# A nanobody against an Asgard UBC core domain

The target is a UBC core domain-containing protein from the Asgard group.

Target sequence: MSWEEGKELFKNHIADIIVRQSYKEWKLIDENDLTKGMYSTTTWRDGKTRVTEMTFNAGYPEMPPIIKVIPKPNNPCFDSEGYLHFAEFKSKLVWNRYKDHLNPLIYLIDELYSKYGLDLFFDLD

Starting nanobody, numbered sequentially along the chain: QVQLQESGGGLVQAGGSLRLSCAASGTIDYINRMGWYRQAPGKERELVASISSTGLTIYADSVKGRFTISRDNAKNTVYLQMNSLKPEDTAVYYCAVEARDRDKGPGWDQYWGQGTQVTVSS

Here is the predicted structure of the unmutated complex.
Amino acid sequence: MSWEEGKELFKNHIADIIVRQSYKEWKLIDENDLTKGMYSTTTWRDGKTRVTEMTFNAGYPEMPPIIKVIPKPNNPCFDSEGYLHFAEFKSKLVWNRYKDHLNPLIYLIDELYSKYGLDLFFDLD
Amino acid sequence: QVQLQESGGGLVQAGGSLRLSCAASGTIDYINRMGWYRQAPGKERELVASISSTGLTIYADSVKGRFTISRDNAKNTVYLQMNSLKPEDTAVYYCAVEARDRDKGPGWDQYWGQGTQVTVSS
Repeated sequence: MSWEEGKELFKNHIADIIVRQSYKEWKLIDENDLTKGMYSTTTWRDGKTRVTEMTFNAGYPEMPPIIKVIPKPNNPCFDSEGYLHFAEFKSKLVWNRYKDHLNPLIYLIDELYSKYGLDLFFDLD
Repeated sequence: QVQLQESGGGLVQAGGSLRLSCAASGTIDYINRMGWYRQAPGKERELVASISSTGLTIYADSVKGRFTISRDNAKNTVYLQMNSLKPEDTAVYYCAVEARDRDKGPGWDQYWGQGTQVTVSS
């Protein structure tokens, strides 16, 4: 059986995020089930406070995690319900660049923040 | 610049053991995960094992129970102990390290070793 079972990878990758001070705004949705993922409440550069959820997606890491932001960002990459669509987001290139890296989530977060001005996961300070 | 120095590959008979090492040096701000990938001829590169900064490990199913990954954070070095080697473990093994280079700013990059041939004869 292949080690490519995406749940174990996702749980391991989430654990990297939990322990880092630079990701201090992230909290587990369920301490007993890491596949339920994490959420963060942050104030974005537009002055609005948003909740970002990042959850396990079947097919991870070939498929990106499910990302939802409430209230919906004013950015065409988010659908009317607040889900990030990687095909609409130039991030089809971003995810494909990082999906085979040791922890693609940290690169995704860096790319989203630096390239598009999305404060999905971090306070700048 | 961040540099990786790999060592430990070679030719070994089936059932034998090898230990790979990879040391990261240079202008390193932080290191996150370290690990190894391997690529056999005509095959896709695959993750073999990785280890987080706090010691959490991931193993490919094909190597579980035979390979052990460890790291020494003081030396920025990752090790792969490969036991009970099989001919199907024959591949080029590449060290991979997630690091922030303090000269390049705050972003993360993944650095790759030059690759080390491991050949397991029957």

Every structure and outcome here is a computed prediction, with no binding measured.

## Around the target's Leu102

What happens with tyrosine in place of the binder's Arg33, in CDR1, and glutamate in place of Gln110, in CDR3? The pair is predicted to destabilize the complex greatly, so the starting design remains the template, the best design so far. In it, Arg33 forms a salt bridge with target Asp16 and a hydrogen bond with target Asn12, while Gln110 bonds to the backbone of target Leu102. The variant cannot be placed reliably, leaving its contacts unknown.

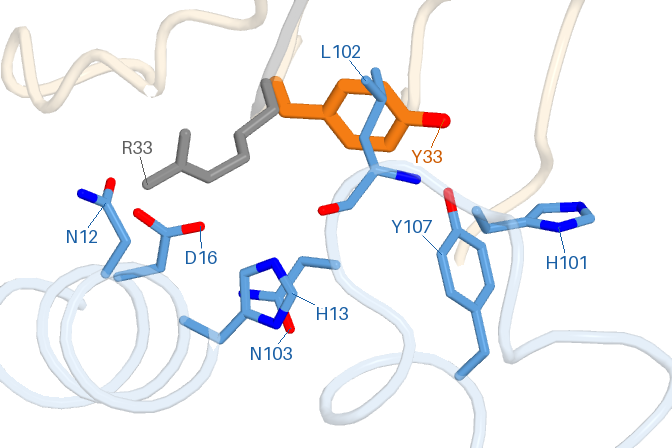
Tyrosine in place of Arg33, overlaid on the template near target Asn12 and Asp16, with the old side chain gray, the new orange and target residues blue. Dashes in these pictures mark polar contacts in a single prediction; a bond that most other predictions lack is treated as absent in the text.

How does CDR3 take tyrosine in place of Ala96 and isoleucine in place of Val97? Strong destabilization is predicted. Ala96 rests against target Leu102, which Val97 only grazes. Larger side chains may crowd this spot, though no dependable structure emerges to show it.

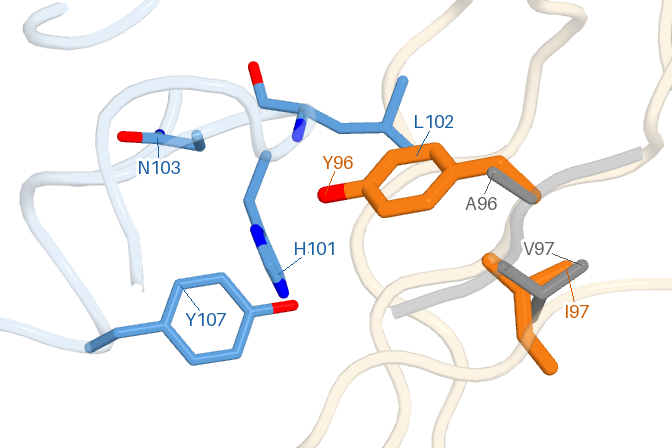
Tyrosine and isoleucine in place of Ala96 and Val97, overlaid on the template near target Leu102.

What about valine in place of both Ile31 and Gly35, in CDR1? The modelled complex is much less stable, and its arrangement uncertain. In the template, Ile31 brushes target Arg20 and Gly35 brushes target Leu102. A branched side chain may not fit where glycine sits, but either mutation could be responsible.

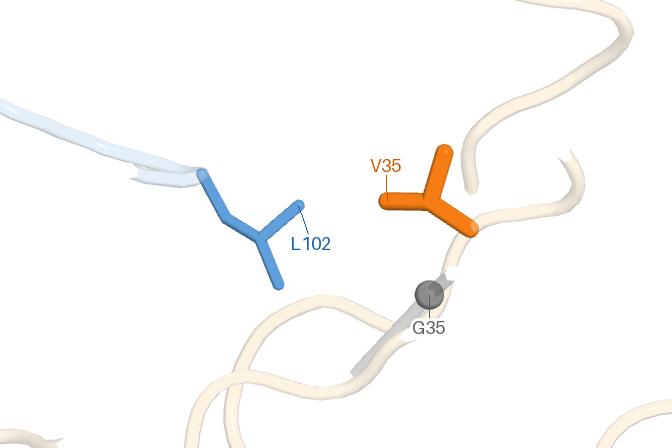
Valine in place of Gly35, beside target Leu102.

And arginine in place of Ala96 with valine in place of Gly107, both in CDR3? This step is predicted to destabilize the complex severely, leaving no clear binding mode. Gly107 lies at the edge of target Asp110. Both large replacements for Ala96 fit the idea of limited room beside target Leu102, although neither is tested alone.

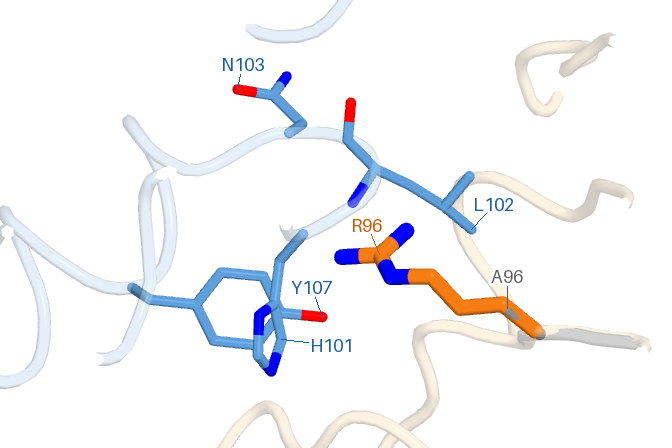
Arginine in place of Ala96, overlaid on the template near target Leu102 and Tyr107.

## Between the target's Tyr107 and Asn12

What follows from tyrosine in place of Asp29, in CDR1, and histidine in place of Asp109, in CDR3? Together they are predicted to stabilize the complex, and this design becomes the template. The contacts do not explain why: before and after, position 29 has no lasting partner and position 109 only skims target Tyr107.

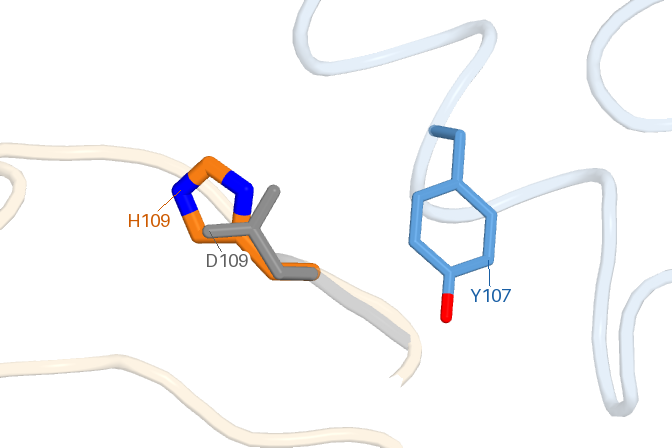
Histidine in place of Asp109, beside target Tyr107.

How do threonine in place of Ile58, in CDR2, and aspartate in place of Glu98, in CDR3, fare? The prediction is a more stable complex, and both are kept. Thr58 still lies against target Leu9 but gives up packing on target Asn12, which gains hydrogen bonds with binder Arg33 and the backbone of Thr57. The shorter Asp98 retains its bond to target Tyr107 and no longer sits close to target Asp16. Reduced charge repulsion may contribute, though the mutations share the credit.

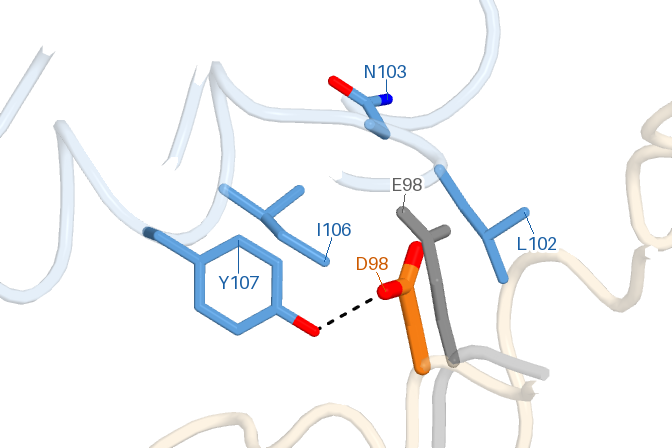
Aspartate in place of Glu98, among target Leu102, Asn103, Ile106 and Tyr107.

What if isoleucine returns in place of Thr58, with leucine in place of Gln110? A large loss of stability is predicted, with no trustworthy placement. Gln110 lies against target His101 and Leu102 and bonds to the latter's backbone, which a leucine side chain cannot do. Since earlier templates accommodate Ile58, suspicion falls more on Leu110.

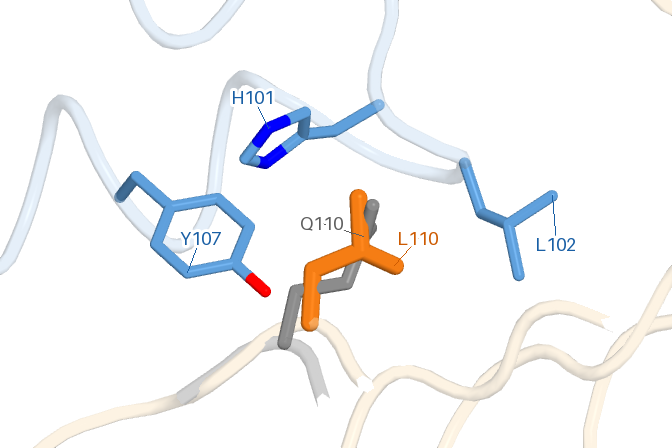
Leucine in place of Gln110, near target His101, Leu102 and Tyr107.

What comes of glutamine in place of Arg33 and glutamate in place of Gln110? These mutations are predicted to destabilize the complex sharply, and its geometry is unresolved. Glutamine cannot form the salt bridge to target Asp16, and glutamate cannot donate a hydrogen bond to the target's backbone. Either loss could matter.

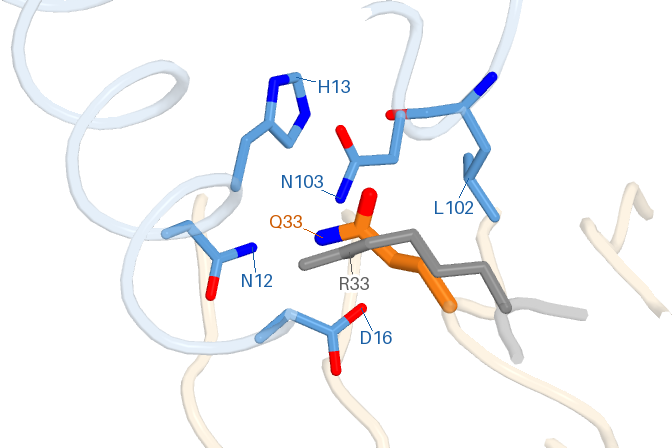
Glutamine in place of Arg33, near target Asn12, Asp16 and Leu102.

## Around the target's Asp16 and Arg20

How does the binder respond to histidine in place of Asn32, in CDR1, and tyrosine in place of Leu56, in CDR2? Predicted stability falls steeply. His32 hydrogen-bonds to target Ser22 instead of Asp16, and Tyr56 only grazes target Asn12, where leucine packed. New bonds form to target Arg20, but binder Arg33 and Thr57 lose bonds to Asn12, and Thr58 leaves target Leu9. The hold on this helix may matter more than the gains.

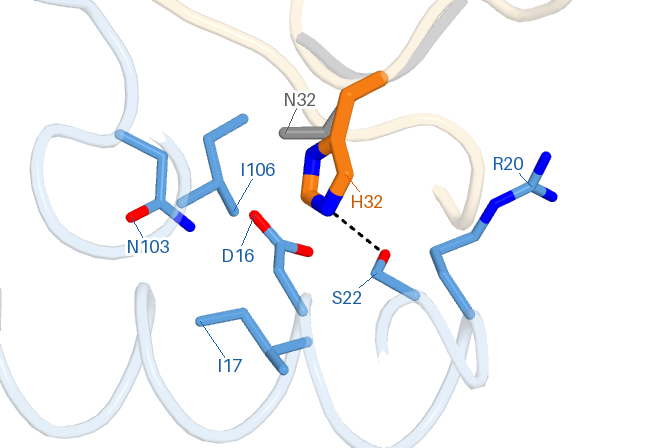
Histidine in place of Asn32, near target Asp16, Arg20 and Ser22.

What of glutamate in place of Tyr29 and, in CDR2, methionine in place of Ser50? The pair is expected to destabilize the complex greatly, and yields no reliable structure. Tyr29 has no persistent contact, while Ser50 just reaches target Leu102, so crowding by methionine is one possibility.

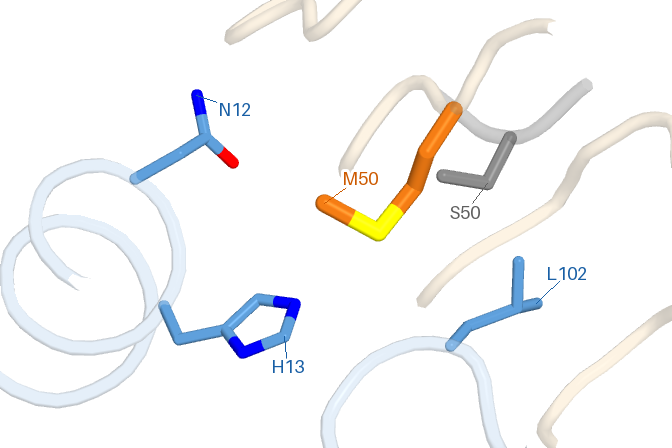
Methionine in place of Ser50, near target Asn12, His13 and Leu102.

Where do glutamate in place of Leu56 and, in CDR3, tyrosine in place of Pro106 lead? They lead to heavy predicted destabilization and an uncertain orientation. Leu56 packs against target Asn12, a role a charged group may fill poorly. Pro106 has no regular partner, but its rigid ring might help shape the loop.

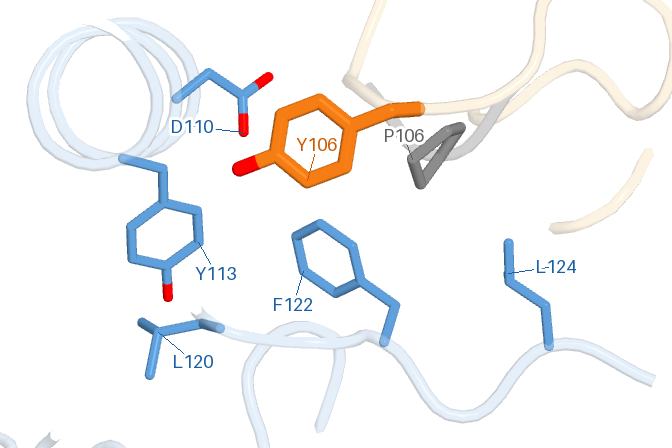
Tyrosine in place of Pro106, with target Asp110, Tyr113 and Phe122.

What is the effect of valine in place of Tyr29 and serine in place of Asp98? The computed complex is far less stable. Position 29 remains off the interface. Ser98 preserves the hydrogen bond to target Tyr107 but loses the packing against target Leu102, Ile106 and Tyr107, suggesting that the bond alone is insufficient.

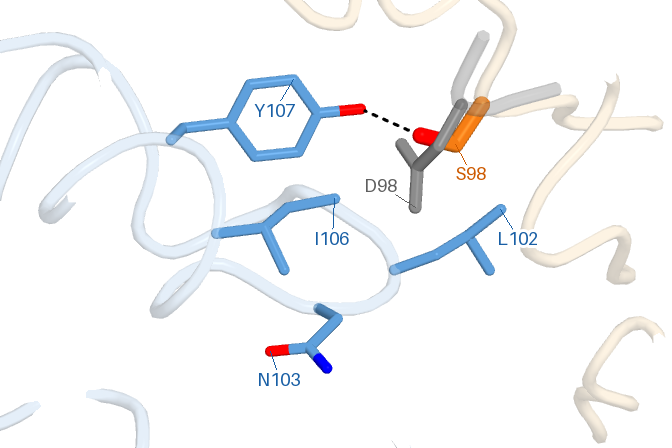
Serine in place of Asp98, among target Leu102, Ile106 and Tyr107.

And serine in place of Asn32 with isoleucine in place of Arg100, in CDR3? This step is predicted to stabilize the complex and supplies the new template. Arg100 sat near target Arg20, positive beside positive, whereas neutral Ile100 touches it lightly. Ser32 gives up asparagine's hydrogen bond and packing with target Asp16, and binder Asp98 is again close to that acid. Relief of repulsion at Arg20 plausibly outweighs these costs, but neither mutation is isolated.

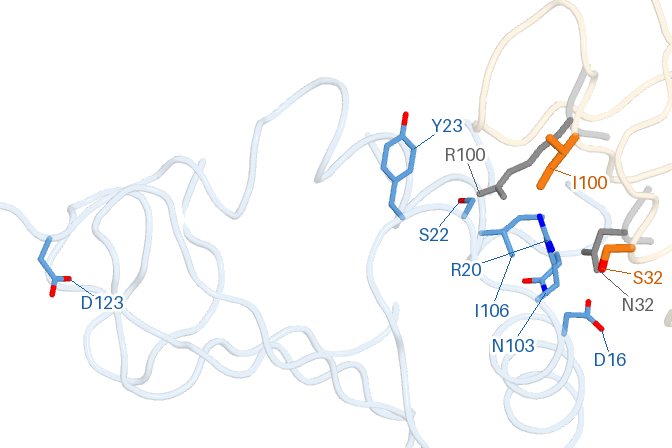
Isoleucine in place of Arg100 and serine in place of Asn32, near target Asp16 and Arg20.

## Along the target's Ile106 to Asp110

How does CDR3 handle glutamine in place of Asp98 and leucine in place of His109? Marked destabilization is predicted. Gln98 removes the like charge near target Asp16 but loses packing on target Ile106 and the hydrogen bond to Tyr107. The backbone bond from position 109 to that tyrosine also disappears, so these contacts may be worth more than the charge relief.

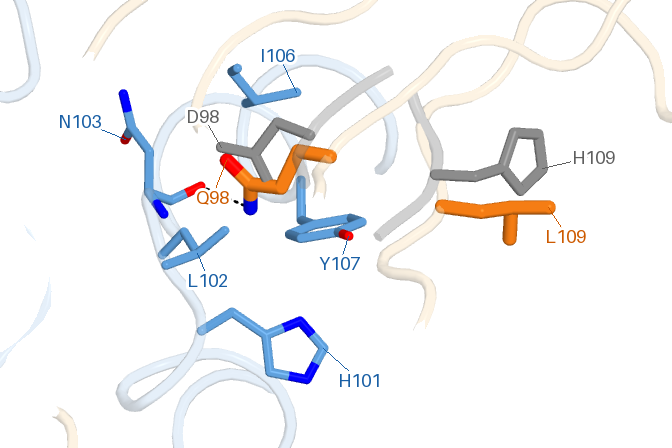
Glutamine and leucine in place of Asp98 and His109, near target Ile106 and Tyr107.

What does tyrosine do in place of both Thr54, in CDR2, and Trp108, in CDR3? It is predicted to destabilize the complex strongly. Tyr54 gains packing against target Ala15 and Val19 and a bond to the Asp16 backbone. Tyr108 keeps target Ile106 and Tyr107 but loses tryptophan's contacts with Arg20, Ser22 and Asp110, perhaps because a single ring spans too little surface.

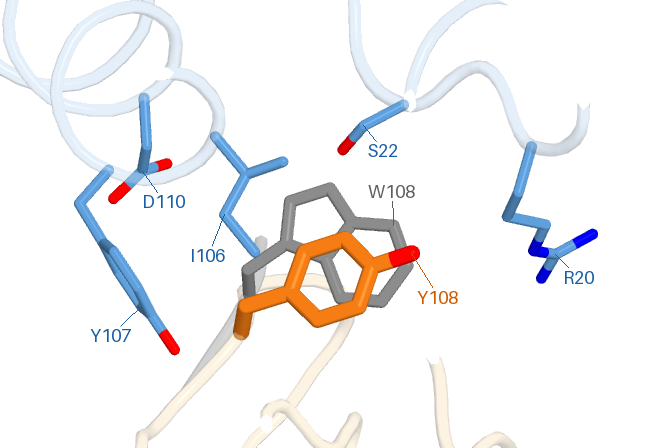
Tyrosine in place of Trp108, among target Arg20, Ser22, Ile106 and Asp110.

What about serine in place of Thr57, in CDR2, and threonine in place of Trp108? Modelled stability drops a long way. Position 57 loses its backbone bond to target Asn12, and Thr108 sheds the same contacts as Tyr108 did, again suggesting a need for the broad indole ring.

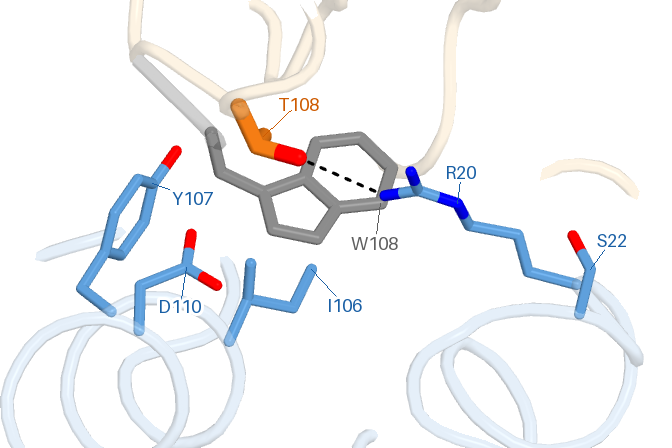
Threonine in place of Trp108, among target Arg20, Ile106 and Tyr107.

What happens with lysine in place of Ser52, in CDR2, and phenylalanine in place of Gly107? The complex is predicted to be greatly destabilized, with no settled arrangement. Ser52 only brushes target Asp16, and Gly107 target Tyr23 and Asp110. Added bulk or lost glycine flexibility could be responsible, but such light contacts cannot tell us.

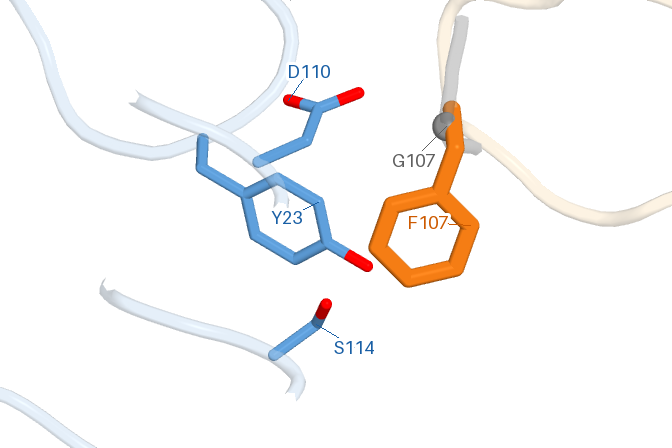
Phenylalanine in place of Gly107, overlaid on the template near target Tyr23, Asp110 and Ser114.

## The whole interface

The best design carries Tyr29, Ser32, Thr58, Asp98, Ile100 and His109. Its interface is confidently modelled, and its complex is predicted to be far more stable than the starting one.

Final sequence: QVQLQESGGGLVQAGGSLRLSCAASGTIYYISRMGWYRQAPGKERELVASISSTGLTTYADSVKGRFTISRDNAKNTVYLQMNSLKPEDTAVYYCAVDAIDRDKGPGWHQYWGQGTQVTVSS

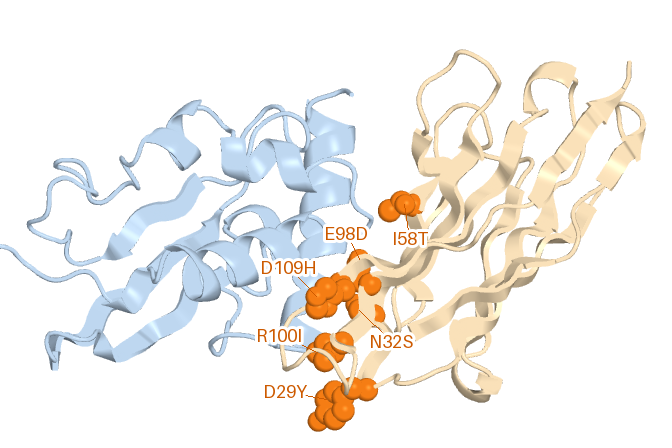
The final complex, with the target pale blue, the binder pale orange and side chains that differ from the start as orange spheres.

The predictions favor a binder that surrounds target Leu102 and hydrogen-bonds to that loop's backbone through framework Tyr37 and the amide of Gln110. On the neighboring helix, they favor positive Arg33 against target Asp16 and Asn12, supported by Thr57's backbone and by Thr58 against target Leu9. In CDR3, they favor short, polar Asp98, which both packs and bonds at target Tyr107, broad Trp108 reaching from target Arg20 to Asp110, and a neutral residue at position 100.

Because mutations come in pairs, these preferences are inferences. The predictions weigh against shrinking binder Trp108, replacing Arg33 or Gln110, trading away contacts with target Asn12, and adding bulk at binder Gly35, Ser50, Ala96 or Gly107.